# Changing a minibinder against a LytTR family regulator

The target is a LytTR family transcriptional regulator from Pseudomonadota.

Target sequence: MDSPEPTFYQRYQPWRRSVEVGFWVLSYLVSAIGNSLTANMDVRRLDLGFAVWQPPVWEASSALMALALVPAMVWFTRRWPLHLDNWKRMLPLHLLGSVAWSALHVAGMVAIRKAVYASQGLDYDFSPWLWEFGYEYLKDVRSYAGVVLTIEGYRFVMRRLQGEASLLSAPDEGLPVEPLDRPERFLVRKLGREFLVAANDIEWLQASGNYVNLHVRGHDYPLRSTIAGVEAKLDPERFVRIQRSYIVNLDHVASIEPLDTGDARVHMKDGSRLPCSRTHRAGLRQRSG

Starting binder: MDRERLELFILFVRFFRFVGPLYAIFLAHKVKRYRRRLRRRHHHHHHHHHHRHHNRRIDRKLDKLFKNKVQRFEIQNYFLMFFFFLFLKLL

Predicted starting complex, target first:
Amino acid sequence: MDSPEPTFYQRYQPWRRSVEVGFWVLSYLVSAIGNSLTANMDVRRLDLGFAVWQPPVWEASSALMALALVPAMVWFTRRWPLHLDNWKRMLPLHLLGSVAWSALHVAGMVAIRKAVYASQGLDYDFSPWLWEFGYEYLKDVRSYAGVVLTIEGYRFVMRRLQGEASLLSAPDEGLPVEPLDRPERFLVRKLGREFLVAANDIEWLQASGNYVNLHVRGHDYPLRSTIAGVEAKLDPERFVRIQRSYIVNLDHVASIEPLDTGDARVHMKDGSRLPCSRTHRAGLRQRSG
Amino acid sequence: MDRERLELFILFVRFFRFVGPLYAIFLAHKVKRYRRRLRRRHHHHHHHHHHRHHNRRIDRKLDKLFKNKVQRFEIQNYFLMFFFFLFLKLL
């Protein structure tokens, strides 16, 4: 059996860490060099009296601290992502994070500058502290926003590339999908075409071998997953498991018919009749009413 | 663009439009302190009438630096707002 050709996402994965680290290092290095050169040119043109070595120290200390904080930013944005569906809850946290980030950046930057100045027999003055921090925060909040946008934008692109890899792979070769708490849509593949199936449009689900069929308006859309895995991603107030192989959307249930055996039959609004085991019947009754 | 994207963009724009005037205030204070430091240095080296004309030249150079830094900061804020808008459109 021939393997499918590797996708760009699959070819990229061995190099991913090197590219990510290289991006941050190169970006800050180029910025520090450019800013040092232009700052020295400004110092000379305006006759400001600073030595040639001072602007490079300013820019390098700032860039080094910003680069050193990138792993912390990557961790922080992974822990508390700023997504469009939760931004109202996450924005205050990110504002506080920007203050903390700036405090660390400034503290490290000033420490480095003081050490270098002390080696020259000088003292780097950062007084008055509150006012000077305010000045630096106004510059740093812009940098924080840029770093968050870069990280979240990169993750957005990677998710899209990961989805393309899943669509092009054989169904039994699917790559791990980066988890979301509760996806609004499921990406499924049917007859060589891609479909985005909204979670709210799903009427019921049935496990079938290595797939879960999403039933939407008379059509089945296969999703490579386990029924337990899909259950964990669905809203538990709307979706109830009625059997080992079935999950139903309560909004699309017409009636529940008890059977003499203790089981039940769930009548869906589309006319479908689904089995409900005795074990799951109590959960269905409690949630429906 | 949905309503939540628009609300987030408007908040982002409002925040960064407010940051610009604050930066100008903080920078003006730094320029004022630095101006005083430069005048003290030149006062020690120059005592008479030449001192006043030299100080006026320094003031004009520092005023130009201040205006250029404020303008550059505002332009950078607009670029950040523009890239954020594009990012939201791509989502």

All structures and all effects of changes described here are computed predictions, not measurements.

## 1. L11M/R33Y/F73E/L88W

Binder L11 touches target W87 and L91, R33 forms a salt bridge with target E132, and F73 and L88 rest on target R142 and L84, respectively. What does changing all four do?

Prediction: Binding is far weaker, with no reliable pose. The lost salt bridge and lost aromatic packing may both contribute. The starting binder remains the working design.

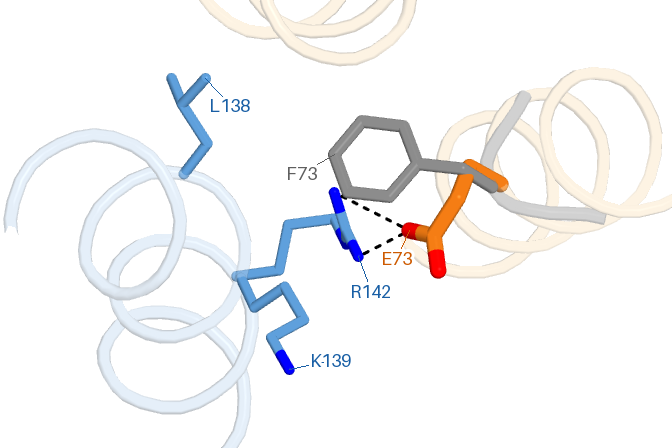
F73E near target L138, K139 and R142, with the old side chain gray, the new one orange and target residues blue. Dashes in these pictures mark polar contacts in a single prediction; the description keeps to bonds found in a majority of the models.

## 2. E7Q/L27Q

Binder E7 touches target W87 and pairs with target K88, while L27 lies against target Y135. Can glutamine replace both?

Prediction: The design comes out far behind and cannot be placed with confidence. Removing a charge and making a hydrophobic contact polar are both plausible causes.

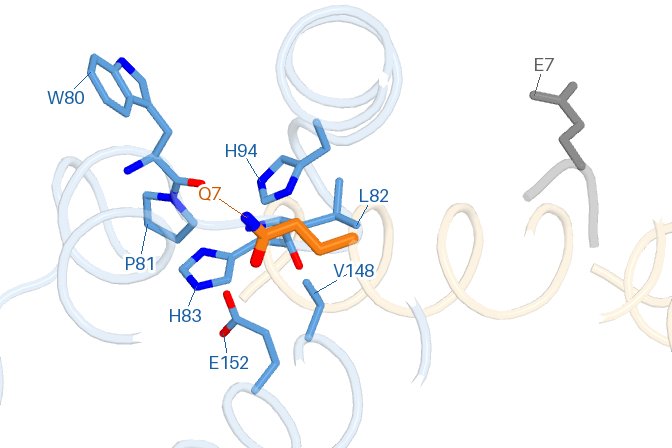
E7Q overlaid on the earlier pose, with target W80, H83 and E152.

## 3. E4R/F15Y

Binder E4 grazes target L84 and W87, and F15 contacts target V141. How do a reversed charge and an added hydroxyl fare?

Prediction: Affinity is much lower, and the pose is uncertain. The hydroxyl may suit the nonpolar valine poorly, though the charge could also matter.

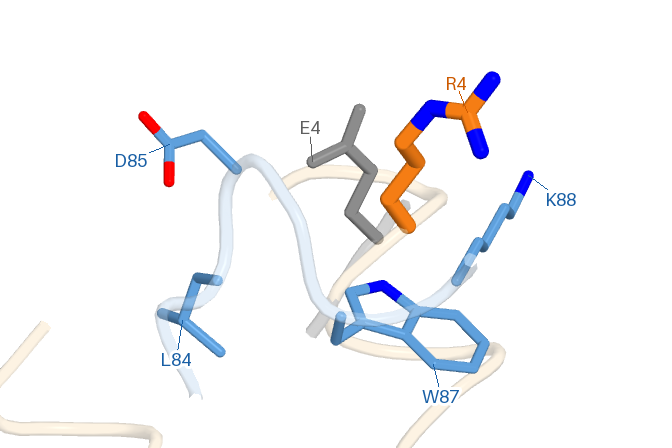
E4R overlaid on the earlier pose, with target L84, W87 and K88.

## 4. Y23I/F87N

Binder Y23 meets target Y135 and K139, and F87 covers target L149, E152 and G153. What happens without these rings?

Prediction: The complex is greatly destabilized, leaving no dependable pose. Smaller side chains probably cannot cover the same surfaces.

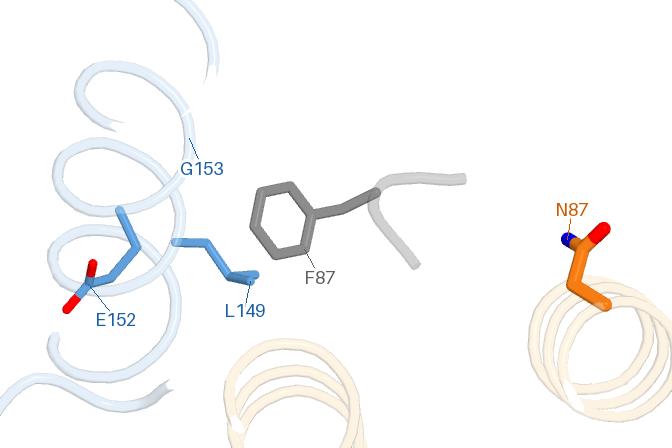
F87N overlaid on the earlier pose, with target L149, E152 and G153.

## 5. R5I/L8W/F26L/L90W

Binder R5 touches target L84, L8 meets target W87, and L90 brushes target F156. Binder F26 spans target W131, G134, Y135 and L138. What follows from redistributing their bulk?

Prediction: Binding weakens sharply, with no clear placement. Leucine may underfill the space beside target G134, or the tryptophans may crowd their neighbors.

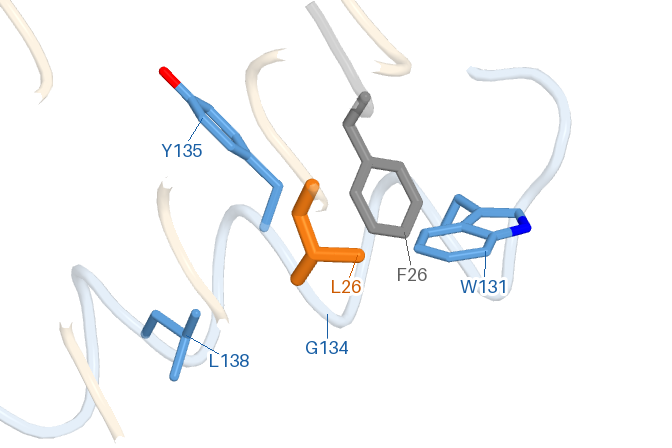
F26L with target W131, G134, Y135 and L138.

## 6. E4R/L8H/V19L/F73L

Binder E4 skims target W87, which L8 contacts, while V19 meets target L138 and F73 meets target R142. How does this combination compare?

Prediction: It falls far behind, without a trustworthy pose. A more polar residue against the tryptophan is one possible cause.

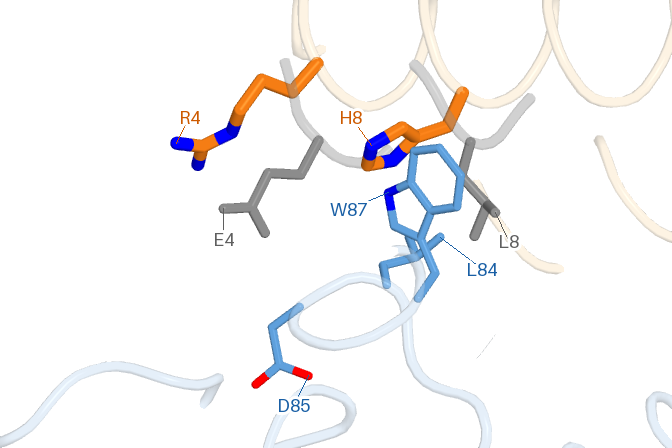
L8H/E4R with target L84, D85 and W87.

## 7. F12V/L91V

Binder F12 just reaches target A145, and the terminal L91 touches target L84 and F156. What do two valines do?

Prediction: Affinity is lower. Binder V91 keeps both partners and F73 gains target L138, but V12 makes no lasting contact. Reduced hydrophobic bulk may be responsible.

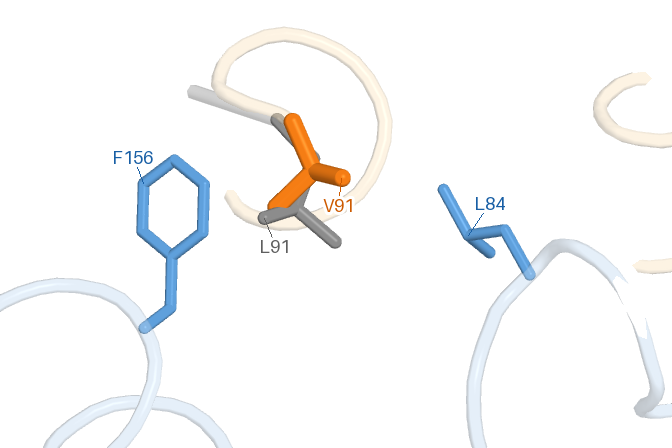
L91V with target L84 and F156.

## 8. L11N/F87S

Binder L11 rests on target W87 and L91, and F87 on target L149, E152 and G153. Can small polar residues serve here?

Prediction: Binding is much weaker, and no convincing pose emerges. Both sites probably lose nonpolar packing.

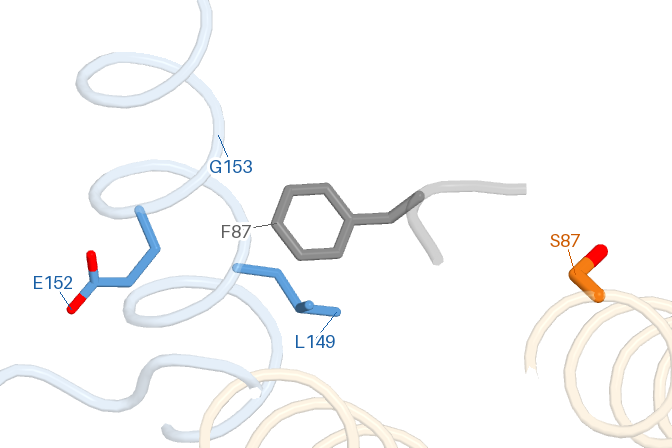
F87S overlaid on the earlier pose, with target L149, E152 and G153.

## 9. R37Y/F83R

In the working design, still the starting binder, neither R37 nor F83 contacts the target consistently. Does replacing them matter?

Prediction: Affinity is higher, and this becomes the working design. Binder R83 lies along target L149 and hydrogen-bonds to target T150, while Y37 finds no steady partner. Arginine's long stem and polar tip seem suited to this mixed surface, although neither change is tested alone. Elsewhere, binder N77 gains a hydrogen bond to target R142, and E7 loses its salt bridge.

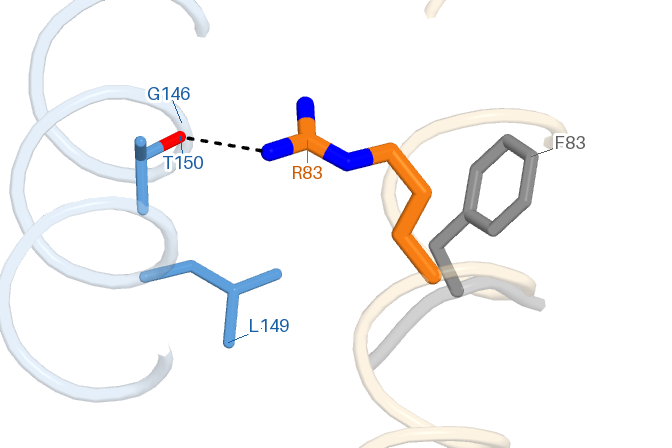
F83R with target G146, L149 and T150.

## 10. L11V/Y23F/F73I/L90V

Binder L11 touches target W87, Y23 now hydrogen-bonds to target Y135, F73 spans target L138, K139 and R142, and L90 grazes target F156. What does trimming each do?

Prediction: The design lands far behind. Binder F23 still packs but lacks the hydrogen bond, I73 retains only target R142, and N77 loses its bond there. These losses may outweigh binder V90's closer contact with target F156.

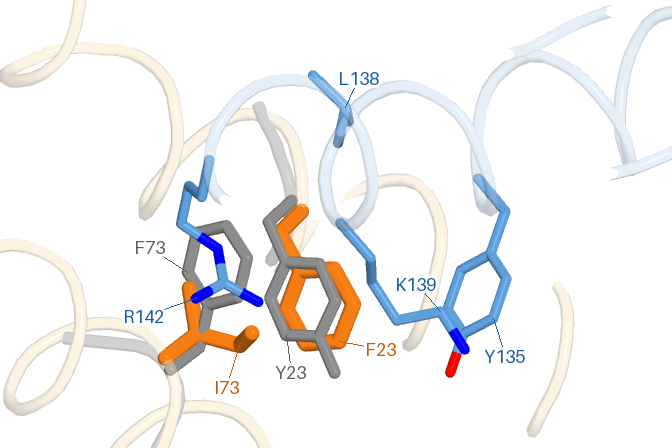
Y23F/F73I with target Y135, L138, K139 and R142.

## 11. Y23W/F73Q/R83Y/F84D

Binder Y23 and F73 share target K139, R83 and F84 share target L149, and R83 also bonds to target T150. How does the complex respond?

Prediction: It is strongly destabilized, and its geometry is unresolved. Placing charged aspartate against leucine is likely costly, though any of the four changes could contribute.

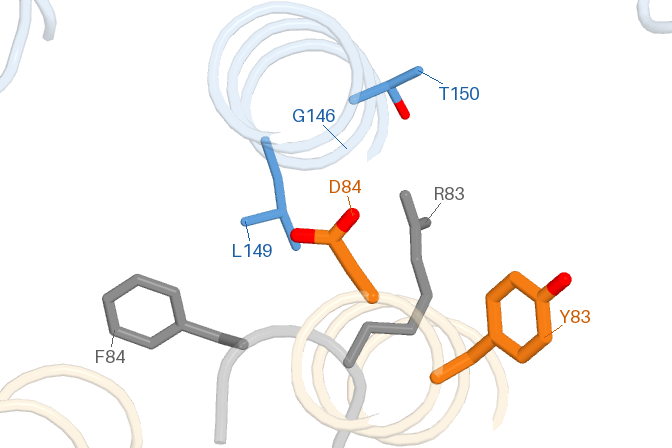
R83Y/F84D overlaid on the earlier pose, with target G146, L149 and T150.

## 12. L8D/Y34F/Q76L/L90V

Binder L8 contacts target W87, and L90 brushes target F156. Binder Y34 hydrogen-bonds to the target's L48 backbone, and Q76 to target R142. Which way does affinity move?

Prediction: It is far lower. Binder F34 and L76 keep packing but lose their hydrogen bonds, and R83 leaves target L149. A new bond from binder D8 to target W87 apparently cannot compensate.

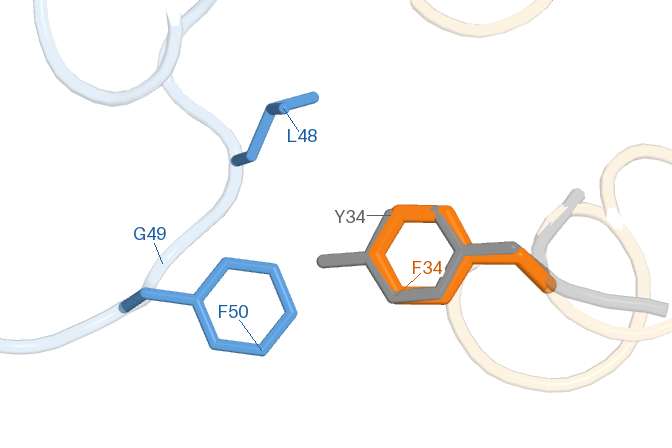
Y34F with target L48, G49 and F50.

## 13. F16S/R33K/Y34K/K61Y

Binder F16 covers target V141, R142 and A145, R33 pairs with target E132, Y34 meets target L48 and F50, and K61 touches target L46. What results from these replacements?

Prediction: Binding is far weaker. Binder S16 has no steady contact, K33 switches its salt bridge to target D125, and K34 stops packing against target L48, while Y61 keeps its partner. Losing the broad F16 contact is a plausible contributor.

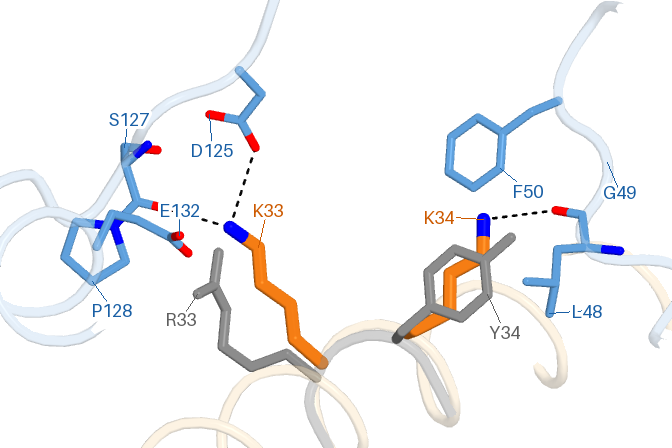
R33K/Y34K with target L48, F50, D125, S127 and E132.

## 14. E4W/H29F/L80V/L90V

Binder E4 hydrogen-bonds to target W87, H29 touches target W131, L80 meets target R142 and A145, and L90 skims target F156. How do two aromatics and two valines fare?

Prediction: They come out far behind. Binder W4 trades the hydrogen bond for contact with target L84, F29 keeps its partner, and V80 no longer reaches target A145. Binder R83 and F87 also lose contacts, suggesting a looser fit along the second helix.

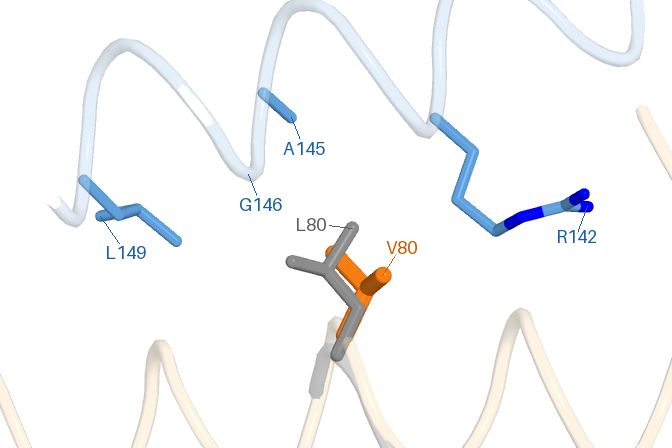
L80V with target R142, A145, G146 and L149.

## 15. A24K/L62F/R83F/L91A

Binder A24 has no steady partner, L62 grazes target L48, R83 engages target L149 and T150, and L91 touches target L84 and F156. What is the net effect?

Prediction: Affinity is lower. Binder F62 settles against target L48, but F83 loses the hydrogen bond and most of the packing, and A91 keeps only target F156. This fits a benefit from R83 without isolating it.

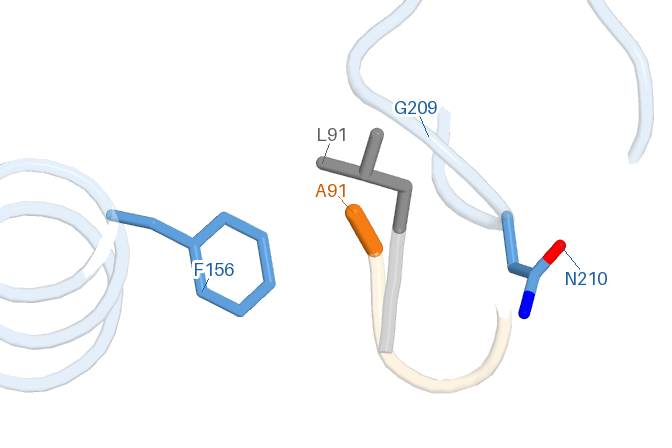
L91A with target F156, G209 and N210, the old binder overlaid on the new pose.

## 16. L22I/F26Q/R33D/R83M

Binder L22 and F26 share target L138, R33 pairs with target E132, and R83 bonds to target T150. What happens when all four change?

Prediction: The complex is heavily destabilized, with no credible pose. Aspartate may repel target E132, and glutamine probably replaces the ring's packing poorly.

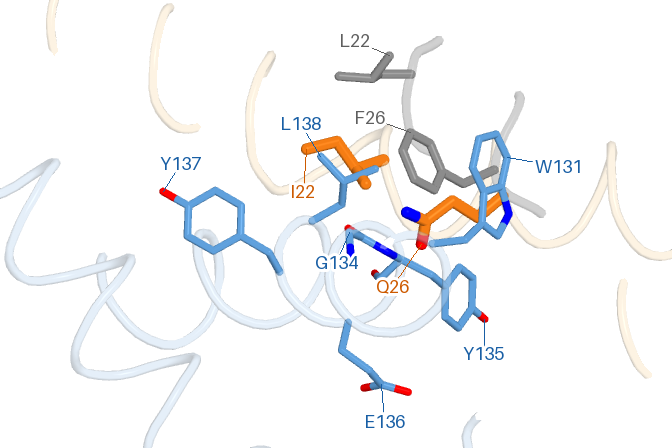
F26Q/L22I overlaid on the earlier pose, with target W131, G134, Y135 and L138.

## 17. R5K/V19L/H45R/L65Y

Binder R5 touches target L84, V19 meets target L138, L65 rests on target L46, and H45 has no steady partner. How does this set compare?

Prediction: Binding is stronger, and all four changes are kept. Binder Y65 reaches target D42 as well as L46, K5 keeps its partner, L19 makes only glancing contacts, and binder R45 stays free. Binder Y37 and R41 gain target L48 and D47, respectively, while Y34 loses its hydrogen bond. Wider coverage of this region may explain the gain, though no single change can be credited.

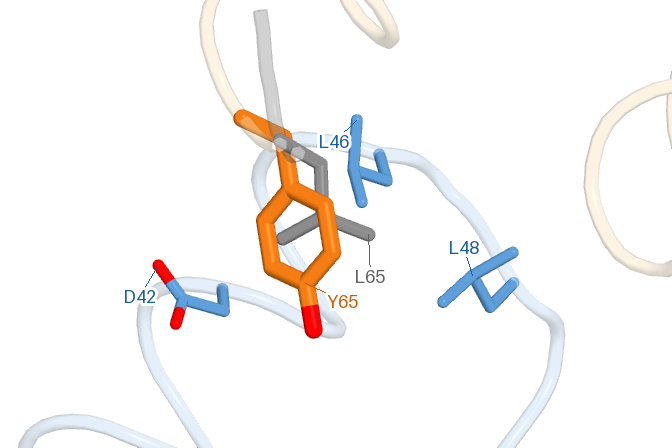
L65Y with target D42, L46 and L48.

## What this target wants

The best design in the predictions carries R5K/V19L/R37Y/H45R/L65Y/F83R: MDREKLELFILFVRFFRFLGPLYAIFLAHKVKRYRRYLRRRHHHRHHHHHHRHHNRRIDRKLDKYFKNKVQRFEIQNYFLMFRFFLFLKLL

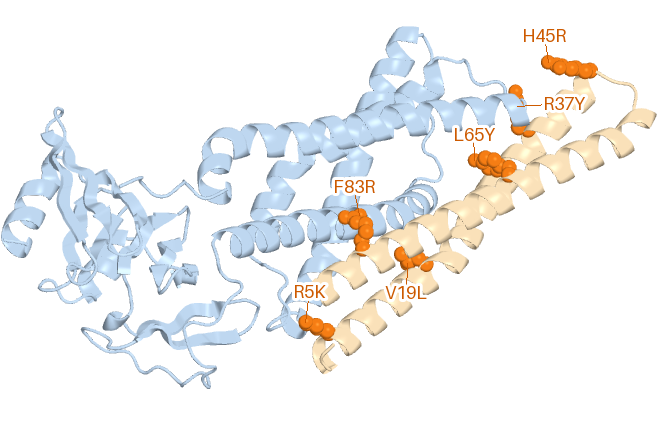
The final complex, with the target pale blue, the binder pale orange and changed side chains as orange spheres.

The predictions favor a long hydrophobic face across both binder helices. It places leucines 8 and 11 against target W87, aromatic rings at 15, 16, 23, 26 and 73 along target W131 to A145, and F84 and F87 over target L149, supported by leucines at 80 and 91.

They also favor polar partners around that face: binder R33 for target E132, R41 for target D47, Q76 and N77 for target R142, and R83 for target T150. Tyrosines at binder positions 34, 37 and 65 cover target D42, L46 and L48.

The changes to avoid appear to be shrinking the packed side chains, making them polar, or stripping away hydrogen-bonding groups. Because every design combines several changes, each preference remains an inference.